The target is a DUF413 domain-containing protein from Zooshikella: MSTATLSQSFNTVKRFFDDVHFPYGFQRSGFFSIRESNTLTSIGDALKALSEGSREPQSDEETNFVRVVRGEAAPSTFVEKTWMKYLNKINMEDAYTAVYFDED
The starting binder is a nanobody, and both chains are numbered sequentially from the first residue shown: QVQLVESGGGLVQAGGSLRLSCAASGFTIDVWRMEWYRQAPGKEREGVAAISTNGHGTRYADSVKGRFTISRDNAKNTVYLQMNSLKPEDTAVYYCNVGLFLGTTVLVSYWGQGTQVTVSA

Modelled complex:
């Protein structure tokens, strides 16, 4: 099933950027393919909101995505793998600041 | 399900060494940040050491720098804390923690049940 024709999953109007960890964008970081970068940019705002719990899942795809972020299921879709890769990369960089260490 | 099991604690004389292990099951640690914490009786839990997912970023509490070393073996799904030159002040229950963060938001955090370390004078 094409995400372009039938998906109501991960709909959002805002493009997603992370200038703190990727000041030159996802693709220029060297960690993300073109496809991964486009996925993050186009739907990352929805993925962030679902991960944080500020948006409730409204489809089976979104429900499984939330389970994956919570460690309750393994990533299986391209979207899930891309987001978990993004979270992994920003957690590698968090050893830089003492704030994360002290807050837990 | 996700589980963390600490081992390697025990009773040791001051100046001695112990190696703690934290074995993970139900997930692979290669995508998650790993940390060691400790809690002495009547005190608040404190961070001891942290290691990045790739093992290159490490951080230590000032009280343990130069004495403790955190490491990870992703193939064995295990994190270690090598504790040398132990002092009575190191006496505590030691816990491992795994976590994912989005900025300052903790998305996921799992704790082990802890292992006791007792350092006698």
């Amino acid at each position: 099933m094409s995400t372009a024709t039938l998906s109501q999953s991960f709909n959002t109007v805002k493009r997603f950027f992370d200038d703190v960890h990727f000041p030159y964008g996802f693709q220029r970081s060297g960690f993300f393919s073109i496809r991964e970068s486009n996925t993050l940019t186009s739907i990352g705002d929805a993925l962030k909101a679902l991960s944080e719990g500020s948006r409730e899942p409204q489809s089976d795809e979104e429900t499984n995505f939330v389970r994956v972020v919570r460690g309750e299921a393994a990533p299986s879709t391209f979207v899930e793998k891309t987001w978990m890769k993004y979270l992994n990369k920003i957690n590698m960089e968090d050893a830089y600041t003492a704030v994360y260490f002290d807050e837990d | 399900q996700v589980q963390l099991v600490e081992s390697g604690g025990g009773l040791v004389q001051a100046g001695g060494s112990l190696r703690l292990s934290c074995a993970a099951s139900g997930f692979t640690i290669d995508v998650w940040r790993m940390e060691w914490y400790r809690q002495a009786p009547g005190k608040e839990r404190e961070g001891v050491a942290a290691i990045s997912t790739n093992g290159h970023g490490t951080r230590y509490a000032d009280s343990v720098k130069g004495r403790f070393t955190i490491s990870r073996d992703n193939a064995k799904n295990t994190v270690y804390l090598q504790m040398n030159s132990l002092k009575p002040e190191d006496t505590a229950v030691y816990y491992c923690n795994v976590g994912l963060f989005l900025g300052t938001t903790v998305l996921v955090s799992y704790w082990g049940q802890g292992t006791q370390v007792t350092v006698s004078a």
The structures and the effects described here are all computed by a model, and no experiment has confirmed any of them.

Does pairing Gly103Leu with Val108Thr render the binder less effective at binding the target? Both residues sit in CDR3. In the starting design, Gly103 only grazes the target's Ile90, while Val108 rests against the target's Arg70. Yes, the pair is predicted to be much less effective, so the starting design remains the running best. The model no longer finds a clear placement for the binder, which leaves no new contacts to read. One plausible factor is that threonine puts a polar group where valine offered a purely hydrophobic surface, but the two substitutions can't be separated here.

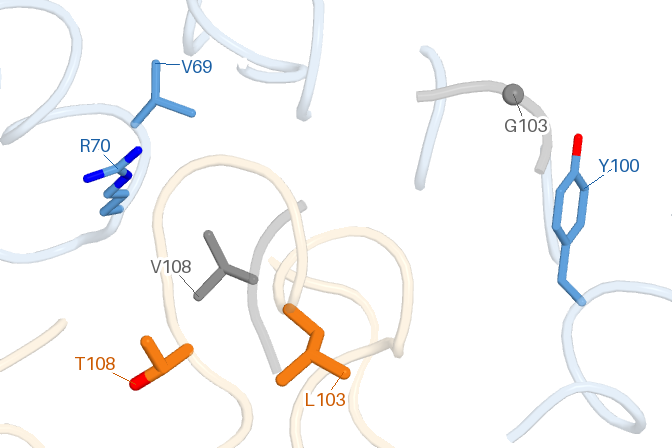
Close-up of Gly103Leu and Val108Thr, with the variant laid onto the earlier design's pose: old side chains gray, new ones orange, and target residues, including Val69 and Arg70, blue. Each close-up shows one of several predicted models, with close polar atoms joined by dashes; only those that persist from model to model count as bonds in the text.

Can Leu102Phe together with Leu107Met be regarded as beneficial for engagement of the target? These are two more CDR3 positions. Leu102 lies against the target's Lys48, Glu52 and Leu87, and Leu107 against its Ser51, Glu52 and Leu87. No, the pair is predicted to be strongly detrimental, and the running best is unchanged. Again the modelled binder loses its defined position. Both replacements are still hydrophobic, so the likelier problem is a change of size and shape where two leucines share the target's Leu87.

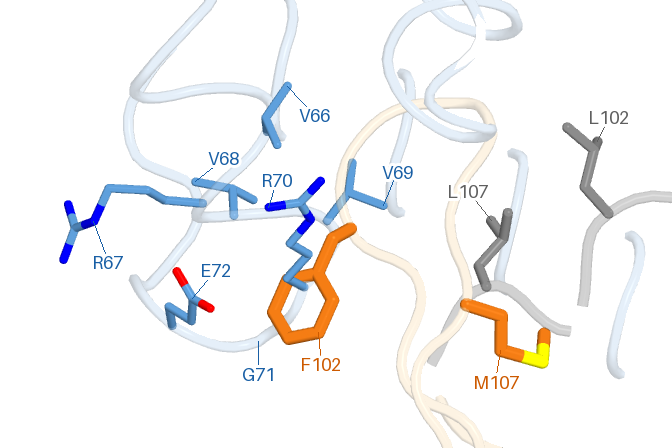
Close-up of Leu102Phe and Leu107Met, with the variant laid onto the earlier design's pose and target residues including Val69, Arg70 and Gly71.

Tell me whether Val31Leu and Ser52Leu affect how the binder binds the target. Val31, in CDR1, has a marginal contact with the target's Asn88; Ser52, in CDR2, has an equally marginal one with the target's Met92. They don't appear to: predicted binding stays about the same, and neither substitution is carried forward. Neither leucine makes a lasting contact, and the binder's Arg33 loses its place against the target's Asp94. Since the original side chains contributed so little, it is perhaps unsurprising that replacing them costs little.

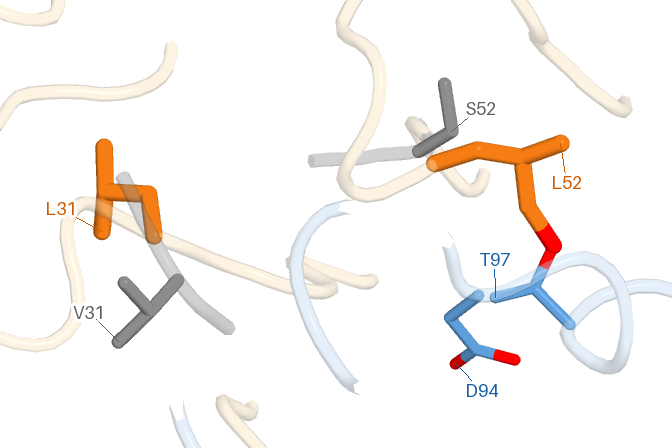
Close-up of Ser52Leu and Val31Leu, with the old binder laid onto the new pose and the target's Asp94 and Thr97 drawn.

Could Thr53Ser combined with Tyr110Arg weaken the interaction with the target? Thr53, in CDR2, hydrogen-bonds to the target's Asn88 and touches its Met92. Tyr110, in CDR3, uses its side chain to hydrogen-bond to the backbone of the target's Arg70. Unlikely; the interaction is predicted to stay similar, and the running best stands. Both new residues make only fleeting contact, yet the whole pose shifts. The binder's Val2 and Trp32 gain contacts with the target's Gly71 and Met84, while Arg33, Asn54 and Leu107 each lose one. These gains may offset the losses.

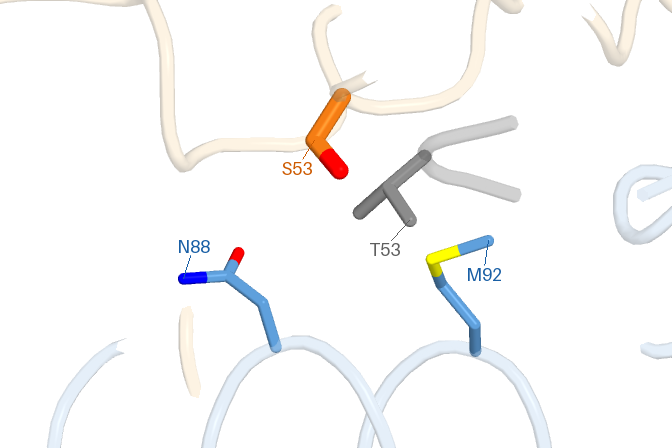
Close-up of Thr53Ser, with the target's Asn88 and Met92 drawn.

I'm tempted to drop the design with Leu107Arg and Tyr110Phe from the panel. Would that mean missing a better binder? Leu107 still sits against the target's Ser51, Glu52 and Leu87, and Tyr110 still bonds to the backbone of Arg70. No, drop it; predicted binding declines sharply, and the running best is kept. The model gives no settled pose. Phenylalanine lacks the hydroxyl that tyrosine used, but the previous design also lost that bond without a predicted penalty. Suspicion therefore leans towards the charged arginine replacing a hydrophobic leucine.

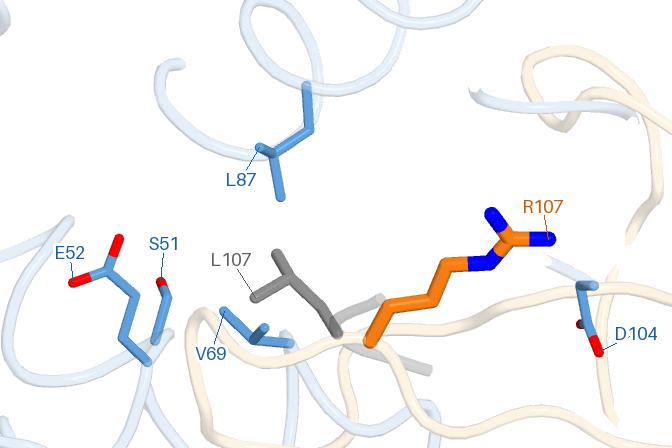
Close-up of Leu107Arg, with the variant laid onto the earlier design's pose and target residues including Ser51, Glu52 and Leu87.

How does making Asp30Tyr and Gly103Pro together change affinity for the target? Asp30, in CDR1, brushes the target's Asn88, and Gly103, in CDR3, brushes its Ile90. The change probably lowers affinity, and by a large margin, so neither substitution is kept. With no dependable placement, the contacts can't explain the result. Glycine is the most flexible residue and proline the most rigid, so a stiffened CDR3 is one possible cause. The tyrosine can't be ruled out.

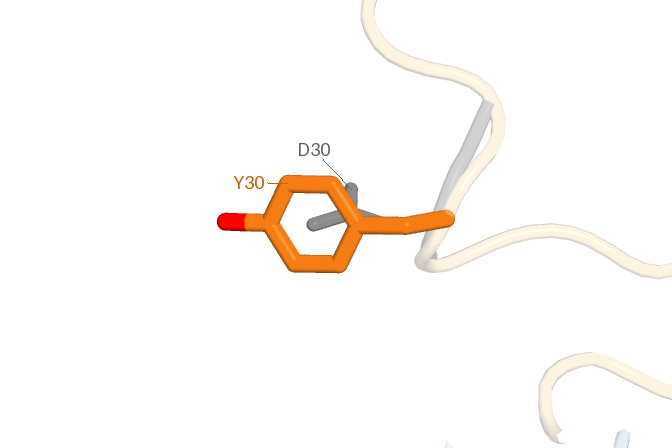
Close-up of Asp30Tyr, with the variant laid onto the earlier design's pose and no target residue close enough to be drawn.

Do Phe101Leu and Leu102Lys render the binder less effective at binding the target? Phe101, in CDR3, hydrogen-bonds through its backbone to the target's Asn91. Its neighbor Leu102 covers the target's Lys48, Glu52 and Leu87. Yes, the design is predicted to be far less effective, and the running best holds. The binder's position becomes uncertain in the model. Lysine brings a positive charge close to the target's own Lys48 and gives up leucine's hydrophobic fit, which probably hurts, though Phe101Leu may share the blame.

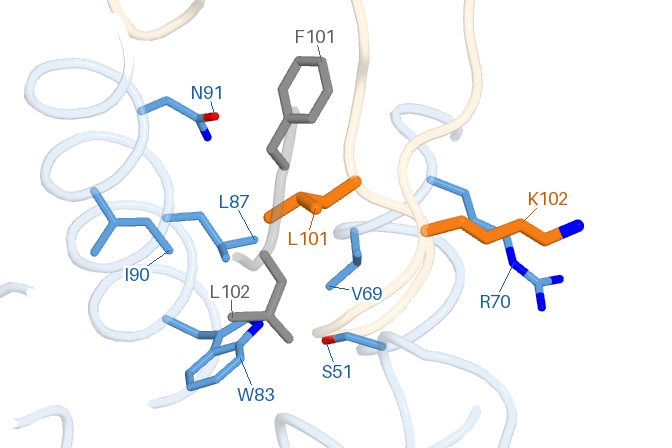
Close-up of Phe101Leu and Leu102Lys, with the variant laid onto the earlier design's pose and target residues including Leu87, Ile90 and Asn91.

Can Asn97Lys with Leu107Arg be regarded as beneficial for engagement of the target? Asn97, in CDR3, has no lasting contact with the target, whereas Leu107 has its familiar place by Ser51, Glu52 and Leu87. No, the pair is predicted to be severely detrimental, and the running best is untouched. No clear pose emerges. This is the second poor prediction containing Leu107Arg, each with a different partner, which strengthens the inference that arginine's charge is unwelcome beside the target's Leu87.

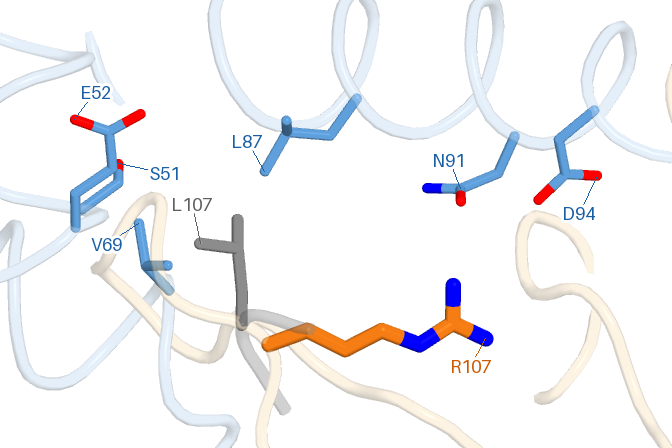
Close-up of Leu107Arg, with the variant laid onto the earlier design's pose and target residues including Ser51, Glu52 and Leu87.

Tell me whether Val31Tyr and Val48Met affect how the binder binds the target. Val31, in CDR1, barely meets the target's Asn88, and Val48, in the framework, barely meets its Phe101. They seem to: predicted binding improves greatly, and both substitutions are carried into the new running best. Tyr31 now lies against the target's Pro75, while its backbone hydrogen-bonds to Asn88. Met48 has no lasting contact. The pose shifts, with Trp32 reaching the target's Met84 and Arg33 reaching Asn88 and Met92, although Arg33, Asn54 and Arg59 each lose an earlier contact. A large aromatic ring against proline is a likely contributor, but the methionine was not tested apart from it.

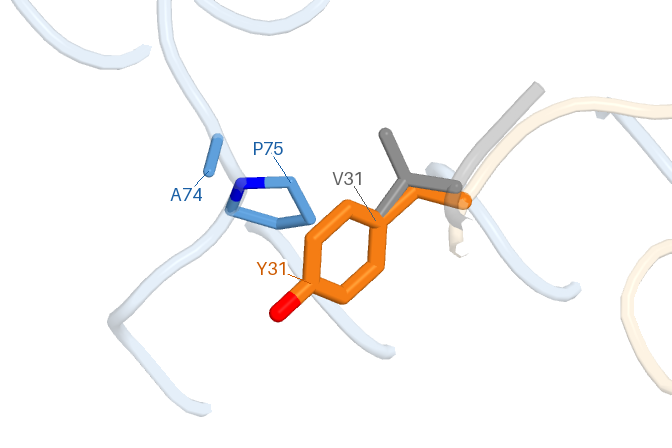
Close-up of Val31Tyr, with the old binder laid onto the new pose and the target's Ala74 and Pro75 drawn.

Could Thr53Ser and Phe101Thr weaken the interaction with the target? In the new running best, Thr53 rests on the target's Asn88, and the backbone of Phe101 hydrogen-bonds to Asn91. Yes, together they likely weaken it, by a clear but not extreme amount, and they are not kept. Ser53 hardly reaches Asn88. Thr101 keeps the backbone bond and adds another to Asn91, and Arg33 gains a bond to that residue's backbone, while Ala50 loses touch with Met92. The added hydrogen bonds don't explain the decline, a reminder that more bonds need not mean a better prediction.

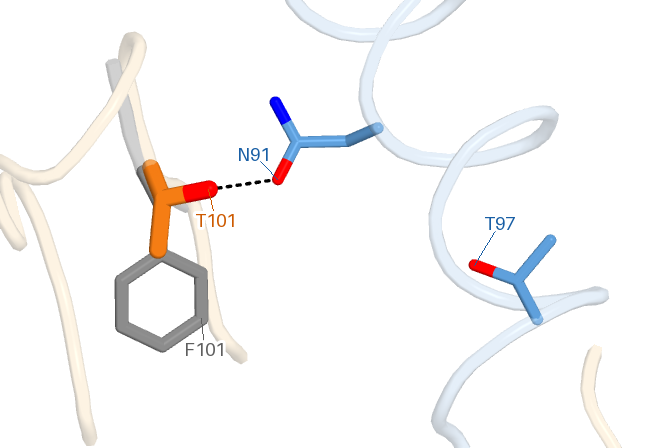
Close-up of Phe101Thr, with the target's Asn91 and Thr97 drawn.

I'm tempted to drop the design with Ser52Trp and Thr53Tyr. Would that mean missing a better binder? These CDR2 neighbors touch the target's Met92 and Asn88 respectively. No, drop it; predicted binding falls steeply, and the running best remains. Both aromatic residues keep the contacts of those they replace, but the pose moves. Arg59 and Tyr110 gain contacts with the target's Phe101 and Arg70, while Arg33 gives up Asn88, Asn91 and Met92. Two much larger side chains may be displacing the binder.

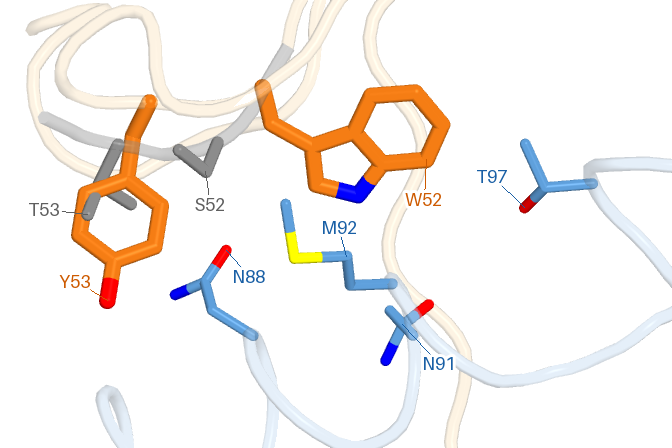
Close-up of Ser52Trp and Thr53Tyr, with the target's Asn88, Asn91, Met92 and Thr97 drawn.

How does combining Phe101Ile with Val108Ile change affinity for the target? Both lie in CDR3: Phe101 bonds to the target's Asn91 through its backbone, and Val108 sits on Arg70. The pair probably raises affinity, a plain improvement, and both substitutions join the running best. Ile101 keeps the backbone bond. Ile108 now spans the target's Val69, Arg70 and Gly71. In the shifted pose, Arg59 gains Ala95 and Leu100 loses Met84. Isoleucine's slightly larger hydrophobic side chain at 108 plausibly helps, though the share owed to each substitution is unknown.

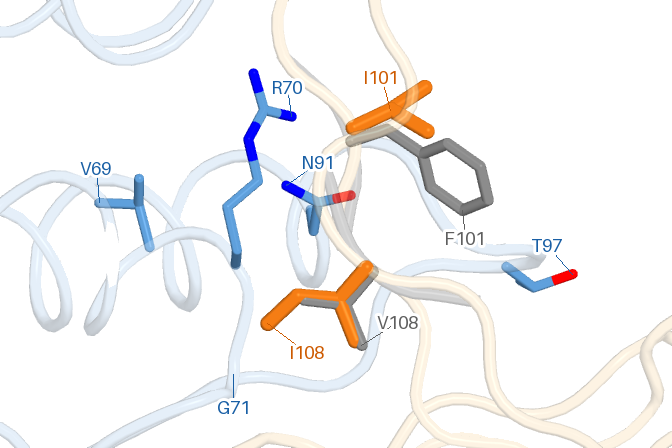
Close-up of Val108Ile and Phe101Ile, with the target's Val69, Arg70, Gly71, Asn91 and Thr97 drawn.

Do Asn54Val and Leu102Phe render the binder less effective at binding the target? Asn54, in CDR2, now has no lasting contact, and Leu102 still covers the target's Lys48, Glu52 and Leu87. Yes, the design is predicted to be less effective, so the running best stays. Val54 also touches nothing steadily. Phe102 keeps all of leucine's contacts and adds Trp83, Tyr86 and Ile90, so the contact list doesn't explain the loss. Phenylalanine may simply be too bulky here.

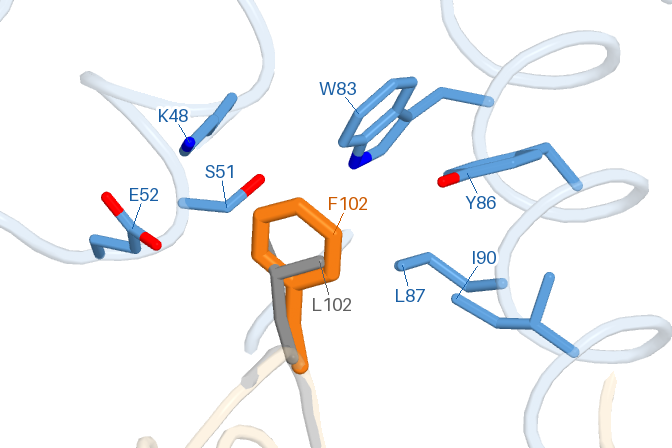
Close-up of Leu102Phe, with target residues including Lys48, Glu52, Trp83, Tyr86 and Leu87.

Can Tyr31Phe with Leu107Asp be regarded as beneficial for engagement of the target? Tyr31 lies on the target's Ala74 and Pro75 and bonds to Asn88 through its backbone; Leu107 sits on Ser51 and Leu87. No, the pair is predicted to be highly detrimental, and neither substitution is adopted. The modelled placement is lost. Phenylalanine keeps the aromatic ring, so aspartate's charge in a hydrophobic spot is the likelier culprit, though not a proven one.

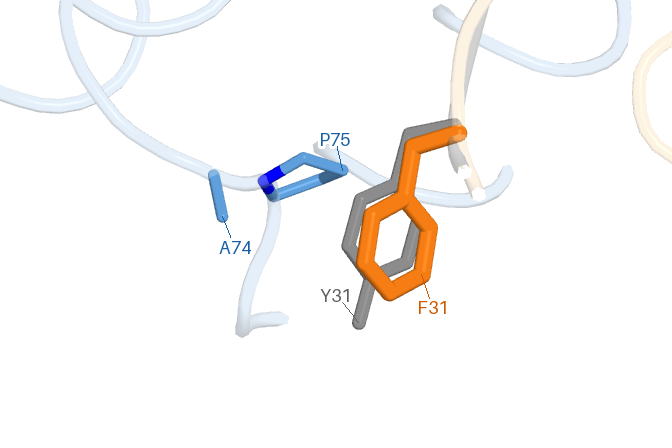
Close-up of Tyr31Phe, with the variant laid onto the earlier design's pose and the target's Ala74 and Pro75 drawn.

Tell me whether Ser52Leu and Leu100Arg affect how the binder binds the target. Ser52 touches the target's Met92, and Leu100, in CDR3, lies on Leu87, Asn88 and Asn91. They seem to: predicted binding weakens drastically, and the running best is retained. Leu52 scarcely meets Met92. Arg100 hydrogen-bonds to Asn88 and stays near Asn91 but leaves Leu87, while Arg33 loses Asn88 and Met92 as the pose shifts. Trading hydrophobic contact for a charged side chain is a likely cost.

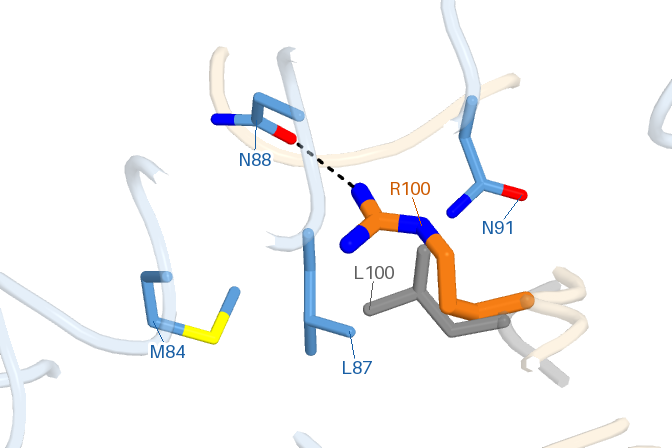
Close-up of Leu100Arg, with the target's Met84, Leu87, Asn88 and Asn91 drawn.

Could Leu100Phe and Leu102Thr weaken the interaction with the target? Leu100 covers Leu87, Asn88 and Asn91, and Leu102 covers Lys48, Glu52 and Leu87. Yes, they likely weaken it severely, and the running best is again unchanged. No reliable pose remains. Threonine is smaller and more polar than leucine, so lost hydrophobic contact at 102 is a reasonable suspicion, with the bulkier Phe100 a possible accomplice.

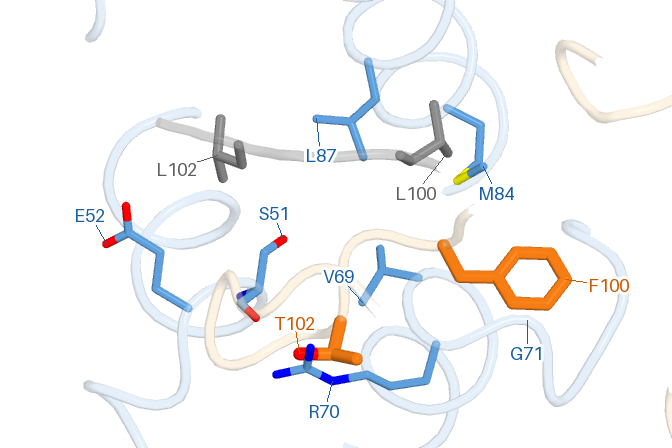
Close-up of Leu102Thr and Leu100Phe, with the variant laid onto the earlier design's pose and target residues including Met84 and Leu87.

The best design overall carries Val31Tyr, Val48Met, Phe101Ile and Val108Ile, and is predicted to bind far better than the start: QVQLVESGGGLVQAGGSLRLSCAASGFTIDYWRMEWYRQAPGKEREGMAAISTNGHGTRYADSVKGRFTISRDNAKNTVYLQMNSLKPEDTAVYYCNVGLILGTTVLISYWGQGTQVTVSA

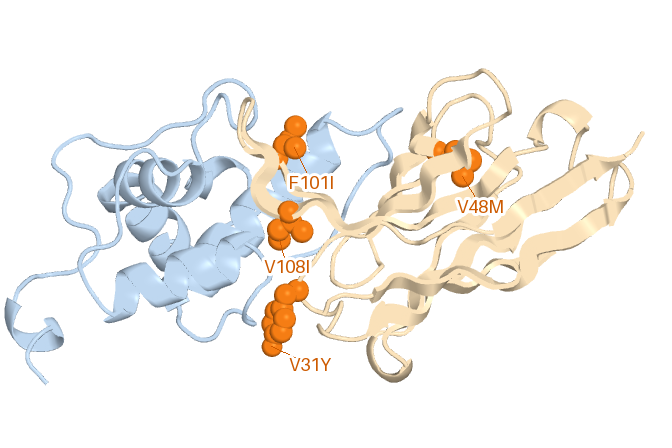
The whole final complex, with the target pale blue, the binder pale orange, and the side chains that differ from the start shown as orange spheres.

What does this target want from a binder? The predictions favor a hydrophobic CDR3 against the target's Leu87, with leucine at 100, 102 and 107. Every design that changes one of these leucines is predicted to be worse, whether the newcomer is charged, polar or merely a different hydrophobic shape. Position 107 has the broadest support, having failed as methionine, arginine and aspartate, though always alongside another substitution.

At 108, a branched hydrophobic residue suits the surface around Val69 to Gly71, and isoleucine looks preferable to valine. At 101, isoleucine appears in the best design, while leucine and threonine appear in weaker ones; because the backbone bond to Asn91 survives with threonine too, that bond alone doesn't set the ranking. At 31, an aromatic residue that can lie against Pro75 is favored, with tyrosine the safest choice. Gly103 is best left alone, since both designs that replace it decline.

In CDR2, small residues at 52 and 53 remain the cautious choice near Met92 and Asn88. Arg59 was never varied, but in the final model its side chain hydrogen-bonds to the target's backbone at Met92, Glu93, Ala95 and Thr97, so it deserves keeping. Above all, avoid placing charge beside Leu87, and don't count on extra contacts or hydrogen bonds to guarantee a better prediction.